User: A glutamate sits amid a helical face of SdhE, an FAD assembly factor from Pseudomonadota, with hydrophobic and charged residues around it. What does a nanobody need to fit there?

Target sequence: MINHDDHNRMRWASRRGLLELDLFLEDFVANAYPALGDDMKALYKQLMGEADQDLFEWLMGRSQPDESLKPIVEVIRVHKKAQGRL

Starting nanobody: QVQLVETGGGLVQPGGSLRLSCTASGFTFSDHFMHWVRQAPGKGLEWLSGIDDKRGEEFYADSVKGRFTISRDNAKNTLYLQMNSLQPDDTAVYFCAKLGERGYTGERDYWGQGTQVTVSS

Co-folded model of the target and the binder:
């Protein structure tokens, strides 16, 4: 299944082995990623190619990603912060 | 000082349309990526759509793509969500949001108070 294979690849790519990164990414890739449009899924795939330190800094809001990656970083951060409001 | 105020919710029949507005104050609206999220009864928050500040590029969750249109009017500091073909499953409180940008001064995240949309025959 093409969509099933894509999701499995992204779940695998999202496991970074760093606790704080995994707290952002684990629930997002399991529960939000499948519902993204194709353009956002492409950005997520691109984002998973970045270094762990850069991902961490962007997701914590300590620095800004390149403009092309800002949309997917924003959505991941919204997803995480929405969990804290529930 | 930062405020986001949603308006335009209400009761609508299935297949109907509503336009939500989010009026922003207390920050430079044109500098921020803006989001719409919703919360259905008894469920968690669901991200629906976003619009970037630089190019005005629009992003959608699959569940609303083709039915909802996000837009912004930077001159009026207002974010919009045009909702068409509404179904009972769209019943929720709808919120607009901006996330804080980090730096030495640190900005906070802000969420509106929400506006109720009810789709029922």
């Amino acid at each position: 299944m093409i969509n099933h294979d894509d999701h499995n690849r992204m779940r695998w790519a999202s496991r970074r082995g760093l606790l704080e990164l995994d707290l952002f990414l684990e629930d997002f890739v399991a529960n939000a990623y499948p519902a993204l449009g194709d353009d956002m899924k492409a950005l997520y795939k691109q984002l998973m190619g970045e270094a762990d330190q850069d991902l961490f800094e962007w997701l914590m809001g300590r620095s800004q990603p390149d403009e092309s990656l800002k949309p997917i970083v924003e959505v991941i951060r919204v997803h995480k912060k929405a969990q804290g409001r529930l | 000082q930062v405020q986001l105020v949603e308006t335009g919710g209400g009761l609508v029949q299935p297949g109907g349309s509503l336009r939500l507005s989010c009026t922003a104050s207390g920050f430079t609206f044109s500098d921020h990526f803006m989001h719409w999220v919703r919360q259905a009864p008894g469920k968690g928050l669901e991200w629906l759509s976003g619009i970037d500040d630089k190019r005005g590029e629009e992003f959608y969750a699959d569940s609303v793509k083709g039915r909802f249109t996000i837009s912004r009017d930077n001159a009026k500091n207002t974010l919009y969500l045009q909702m068409n073909s509404l179904q009972p499953d769209d019943t929720a409180v709808y919120f607009c949001a901006k996330l804080g940008e980090r730096g030495y001064t640190g900005e906070r995240d802000y969420w509106g108070q929400g506006t109720q949309v009810t789709v029922s025959s």

Expert: That glutamate is E74, numbering each chain sequentially rather than by an antibody scheme. All structures and effects here are computed, not measured in experiments.

In the starting model, binder H35 hydrogen-bonds to E74, while F33 and L99 pack against it. The binder's F59 and W47 cover nearby hydrophobic surface, and its D53 and D109 form salt bridges with target K70 and K81, respectively.

User: If the starting design acquires E101K, which way would binding move?

Expert: Sharply downward, the prediction says. Binder E101, in CDR3, only grazes target Q64, yet with lysine there is no reliable model of the complex. A positive charge near target K70 and R77 may be unwelcome, but the original contact doesn't explain so large a loss.

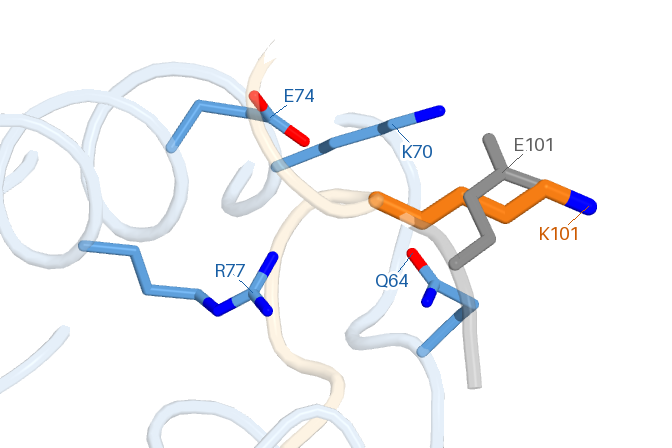
E101K laid onto the earlier pose, with the old side chain gray, the new one orange, and target Q64, K70, E74 and R77 blue. Only one of the repeated predictions is pictured each time, with dashes for its possible hydrogen bonds; the text goes by what most predictions agree on, which may be fewer bonds.

User: Does L99G damage binding?

Expert: It does; predicted binding suffers badly. Binder L99, in CDR3, rests against target E74, R77, V78 and K81, along one side of a helix. Glycine has no side chain to fill that space, which probably explains why the mutant cannot be placed with confidence.

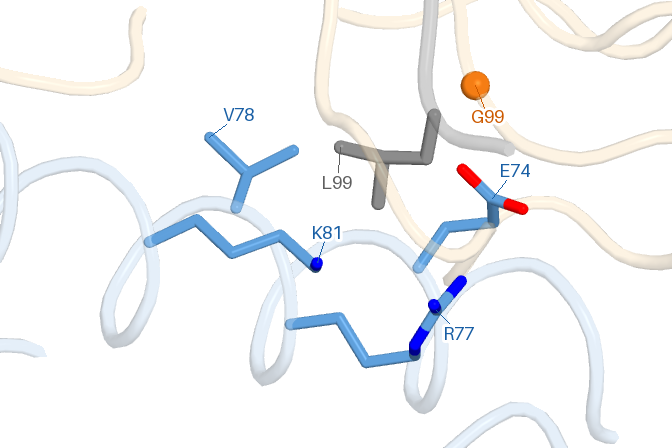
L99G laid onto the earlier pose beside target E74, R77, V78 and K81.

User: Does the D53E mutant bind more tightly than the starting design?

Expert: Yes, it is predicted to bind more tightly, and it becomes the best design so far. Both acids at this CDR2 position form a salt bridge with target K70. Glutamate's extra methylene may let the charges meet more comfortably. The gain comes despite a lost backbone hydrogen bond between binder R102 and target G61.

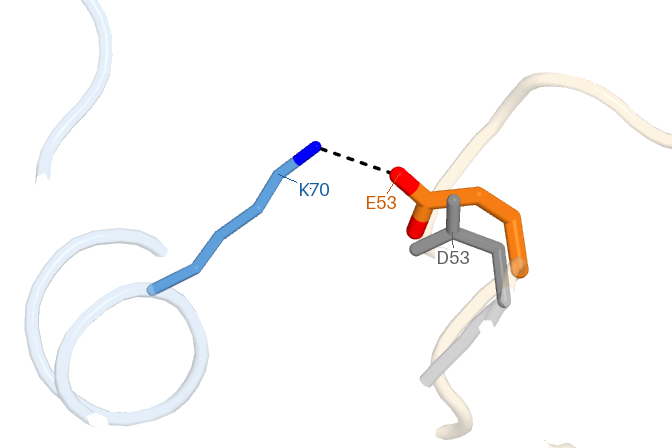
D53E beside target K70.

User: After adding R102Y, how well does this binder bind?

Expert: Better than before, by the prediction, so D53E/R102Y is now the best design so far. The CDR3 arginine hardly reaches target G61. Tyrosine lies against the target loop at G61, S63, Q64 and P65, meets the helix at E74 and R77, and hydrogen-bonds to E74.

A ring with a polar tip seems to suit this space between loop and helix. That apparently outweighs losing binder G100's hydrogen bond to target R77 and binder E101's salt bridge with target K70.

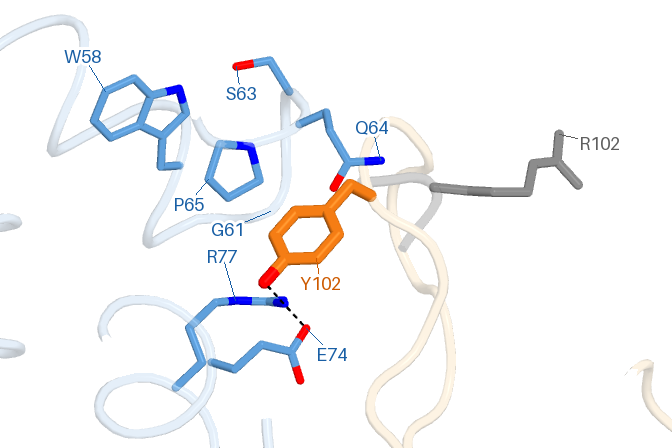
R102Y among target G61, S63, Q64, P65, E74 and R77.

User: Could E101R give it a tighter hold?

Expert: No, the modelled hold stays similar, and E101 is kept. Either residue only brushes target G61. Binder Y102 gains contact with target K70, while binder R55 loses a salt bridge to target E67. Since arginine is tolerated in this background, charge alone is a doubtful explanation for E101K.

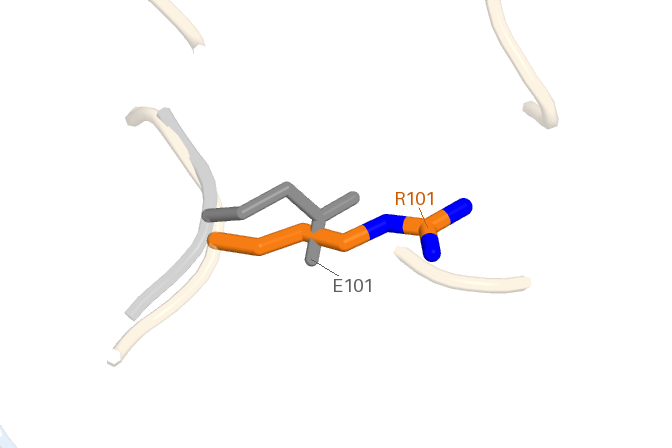
E101R, with no target residue close enough to draw.

User: Suppose the best design so far takes on Y102L. Where does binding go?

Expert: Downward, in the model. Leucine still touches target Q64, P65 and R77 and makes a backbone hydrogen bond with Q64, but gives up G61, S63 and E74. Binder L99 also loses target K81. Leucine probably lacks the reach and the hydroxyl to span the site, so tyrosine stays.

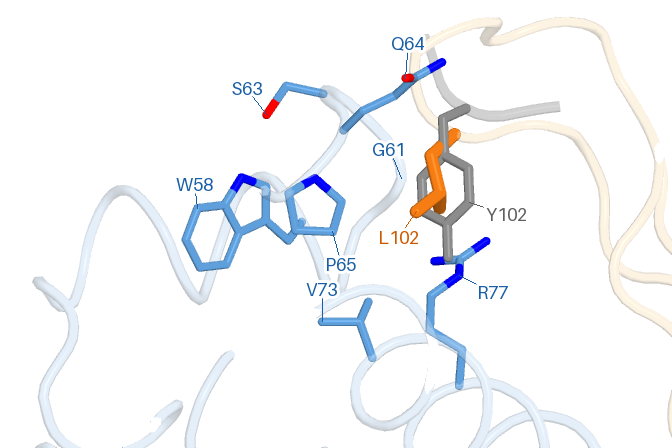
Y102L near target G61, S63, Q64, P65 and R77.

User: Is F33N harmful to binding?

Expert: It is; computed binding falls steeply. Binder F33, in CDR1, covers target P71 and E74, whereas asparagine reaches only E74. The binder's R55 and L99 also let go of target E67 and K81, respectively, though its Y102 picks up K70. Aromatic rings pack well against proline, and a small amide is probably a poor substitute.

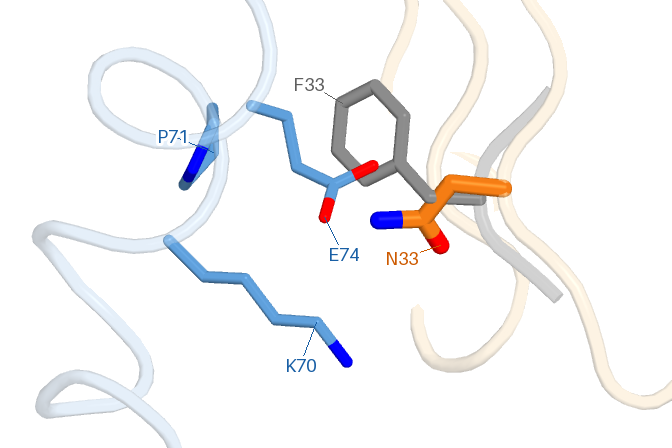
F33N beside target K70, P71 and E74.

User: Does G103D bind more tightly than the best design so far?

Expert: No, predicted binding is essentially unchanged, and glycine stays. This CDR3 position hydrogen-bonds to target G61 backbone to backbone, which aspartate can do too. Binder Y102 and Y104 gain contacts with target V73 and R62, respectively, without evident benefit.

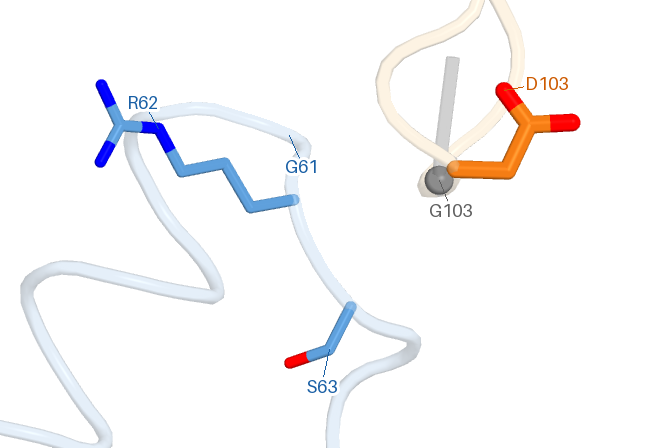
G103D beside target G61, R62 and S63.

User: How does the binder fare after L99F?

Expert: It is expected to bind far less well. Phenylalanine touches the same target residues as leucine, E74, R77, V78 and K81, and binder L45 and W47 even add contacts with target R85 and V78. The contacts don't explain the drop; perhaps the rigid ring fits this helix less well than a branched chain.

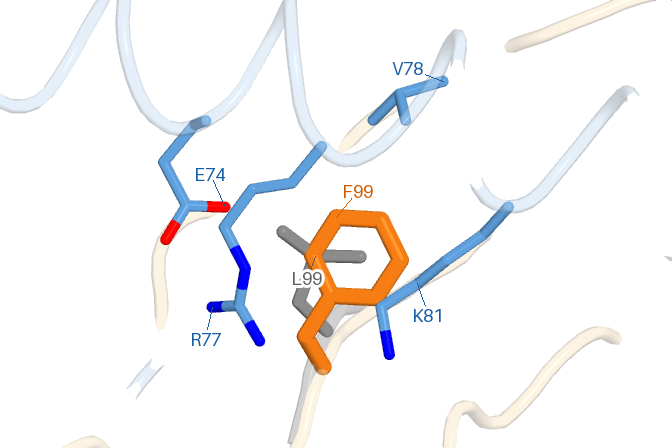
L99F against target E74, R77, V78 and K81.

User: Could F59N tighten the hold on the target?

Expert: No, the predicted hold is looser. Binder F59, in CDR2, spans target M40 and P71. Asparagine retains only M40, and a new contact between binder L45 and target R85 doesn't compensate. Methionine and proline make a nonpolar patch that likely prefers a broad hydrophobic partner.

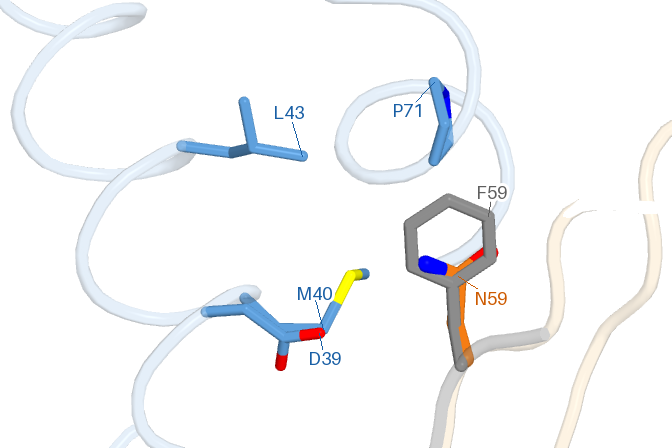
F59N near target D39, M40, L43 and P71.

User: Which direction would H35K take binding?

Expert: Far downward, according to the model. Binder H35, in CDR1, hydrogen-bonds to target E74 and sits against E74 and V78. With lysine the nanobody adopts a different pose, where K35 bonds to the backbone of target M60 and L86 and lies near the like-charged R77. A flexible cation apparently cannot replace the compact ring, even opposite a glutamate.

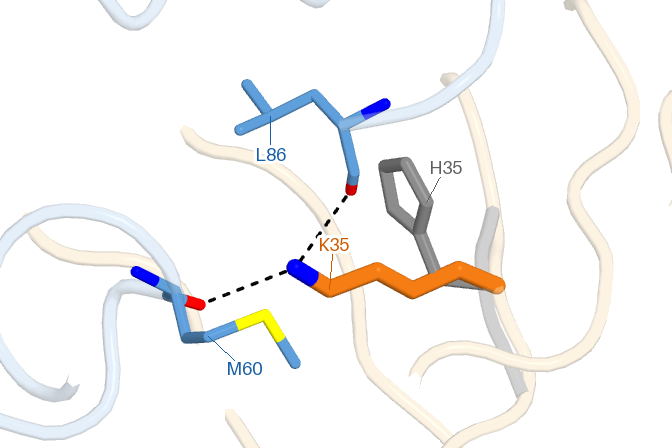
H35K near target M60 and L86, with the old binder laid onto the new pose.

User: Does D109R hurt binding?

Expert: Yes, the predicted damage is severe. Binder D109, in CDR3, lies against target K81 and forms a salt bridge with it. The arginine mutant yields no trustworthy pose, plausibly because attraction has turned into repulsion and the side chain needs more room.

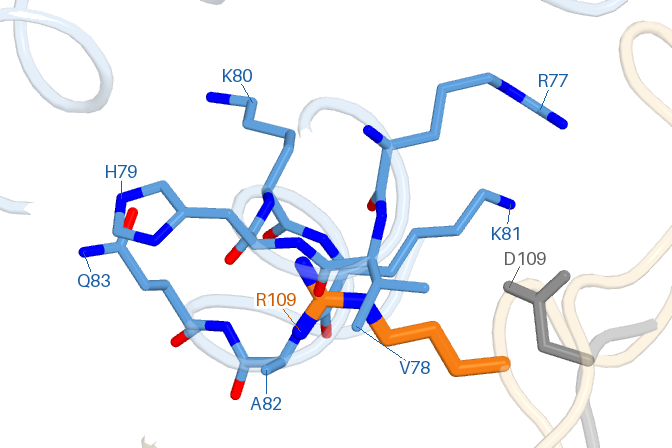
D109R laid onto the earlier pose beside target R77, V78, K80, K81 and A82.

User: Is K54H a tighter binder than the best design so far?

Expert: No, computed binding is about level, so lysine stays. Binder K54, in CDR2, both packs against target E67 and pairs with its charge. Histidine keeps the packing, but the salt bridges from binder positions 54 and 55 both disappear, suggesting that they contribute little.

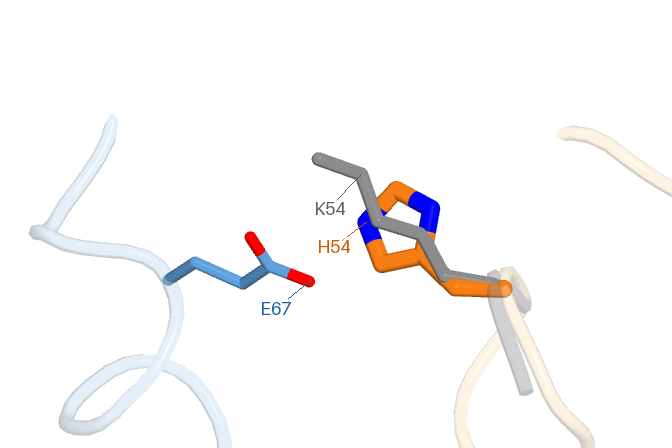
K54H beside target E67.

User: With Y102H, how well does it bind?

Expert: Less well, the prediction says. Histidine trades tyrosine's whole set of contacts, including the hydrogen bond to target E74, for packing against target M60. Binder G100 and E101 gain hydrogen bonds to target R77 and Q64, but these don't make up the difference. A smaller polar ring seems insufficient here.

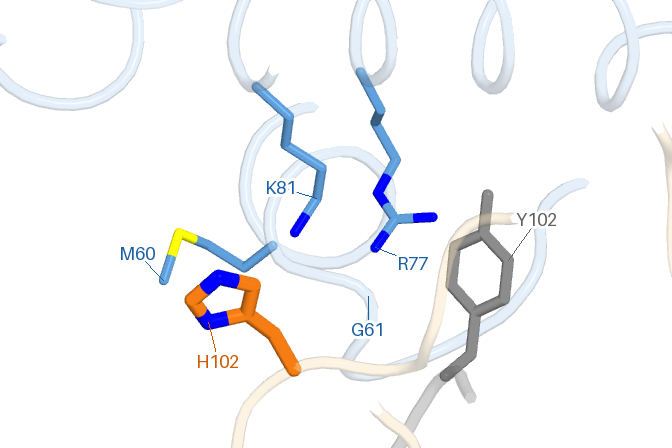
Y102H near target M60, G61, R77 and K81, with the old binder laid onto the new pose.

User: Might K54N strengthen the grip?

Expert: No, the modelled grip loosens. Asparagine makes no lasting contact with the target, and binder R55 again loses its salt bridge to target E67. Histidine gives up the same salt bridges without penalty, so the likelier cause is the missing packing against E67.

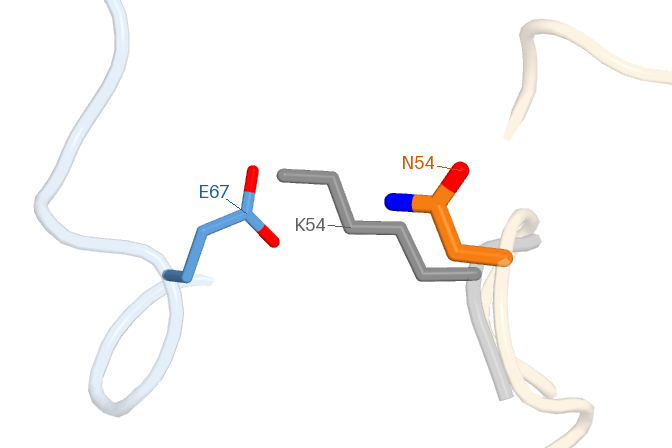
K54N near target E67.

User: If the best design so far acquires F59L, how does binding shift?

Expert: It is predicted to fall. Leucine still touches target M40 and P71, so the partners alone don't explain it. Binder R55 loses its salt bridge, but that also happens in neutral mutants. Together with F59N, this suggests that the ring's size or flatness matters beyond its hydrophobicity.

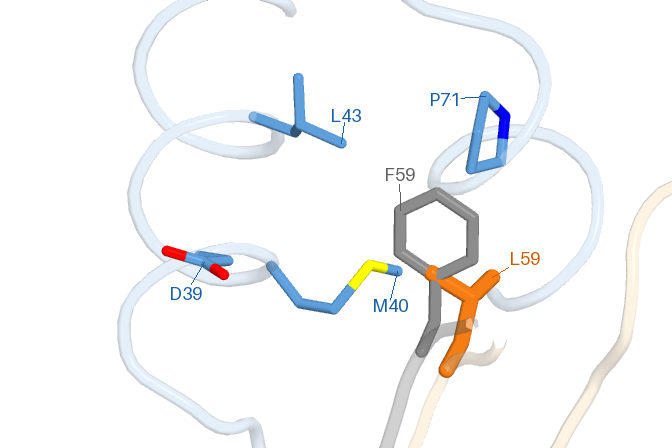
F59L near target D39, M40, L43 and P71.

User: Would L99Y impair binding?

Expert: It would; predicted binding suffers greatly. Tyrosine hydrogen-bonds to and rests on target R77, but abandons E74, V78 and K81. Binder Y102 stops packing against target E74, and binder D109 and R55 lose their salt bridges, though H35 gains target V75. The larger side chain seems to unsettle its neighbours.

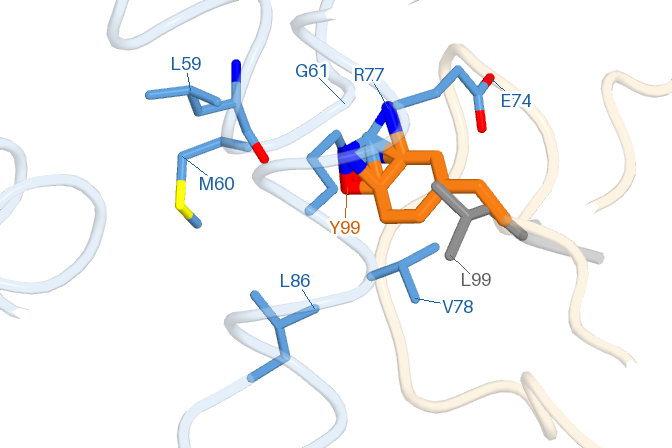
L99Y near target M60, G61, E74, R77 and V78.

User: What is binding like after E58T?

Expert: About the same in the model, so the mutation isn't kept. Binder E58, in CDR2, has no consistent target partner, and threonine only skims target D39. There is probably little to gain or lose through this swap.

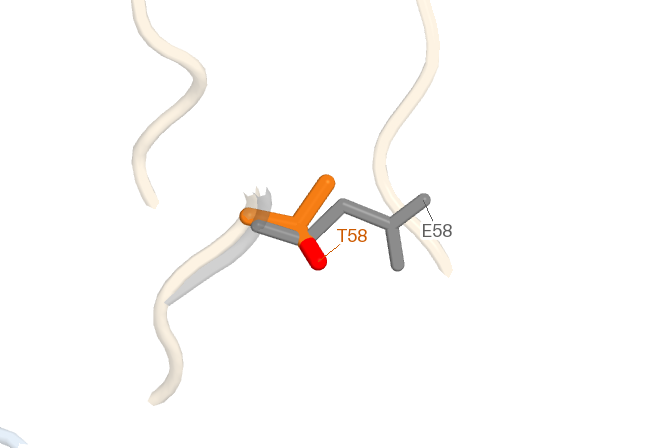
E58T, with no target residue near enough to show.

User: Could F33P give the binder a firmer hold?

Expert: No, a much looser hold is predicted. Proline touches target K70 and E74 but misses P71, while binder R55 and L99 lose target E67 and K81, respectively. Proline may also strain the backbone, but F33N loses P71 too, which points to that packing as a shared cause.

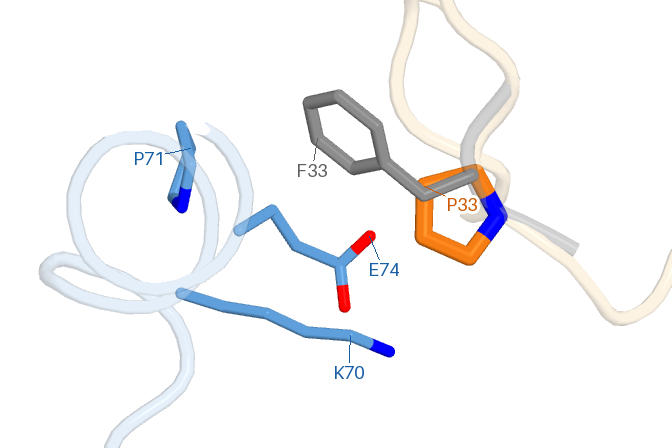
F33P beside target K70, P71 and E74.

User: Which design comes out best overall?

Expert: D53E/R102Y, which is predicted to bind far better than the start and has a confidently modelled interface.

Its sequence: QVQLVETGGGLVQPGGSLRLSCTASGFTFSDHFMHWVRQAPGKGLEWLSGIDEKRGEEFYADSVKGRFTISRDNAKNTLYLQMNSLQPDDTAVYFCAKLGEYGYTGERDYWGQGTQVTVSS

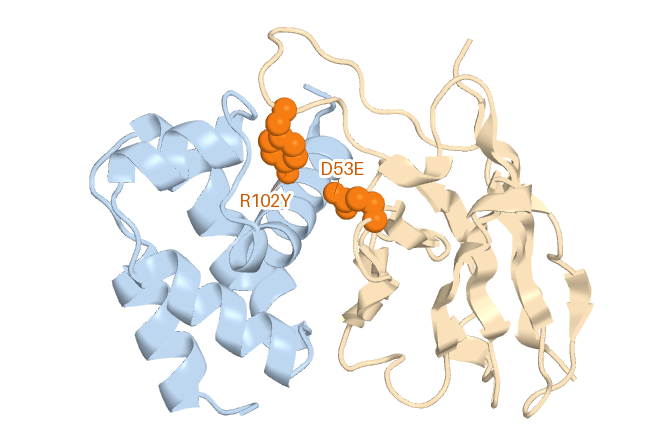
The final complex, with the target pale blue, the binder pale orange, and the D53E/R102Y side chains as orange spheres.

User: What does this target want from a binder?

Expert: The predictions favor close packing around target E74. Binder H35 and Y102 both hydrogen-bond to it, and the tyrosine also reaches across the target loop from G61 to P65. Binder position 99 is best served by leucine against the helix, and positions 33 and 59 by phenylalanines over target P71, with F59 also covering M40.

Around that core, they favor acids facing the target's lysines: glutamate rather than aspartate at binder position 53 for K70, and aspartate at 109 for K81. Binder position 54 seems to need a side chain that packs against target E67, as lysine and histidine do. The binder tolerates E58T, G103D and E101R without gain, though E101K fares badly in the starting design.

The predictions argue against removing the side chain or adding a ring at binder position 99, shrinking the aromatics at 33, 59 or 102, placing lysine at 35 or asparagine at 54, and reversing the charge at 109.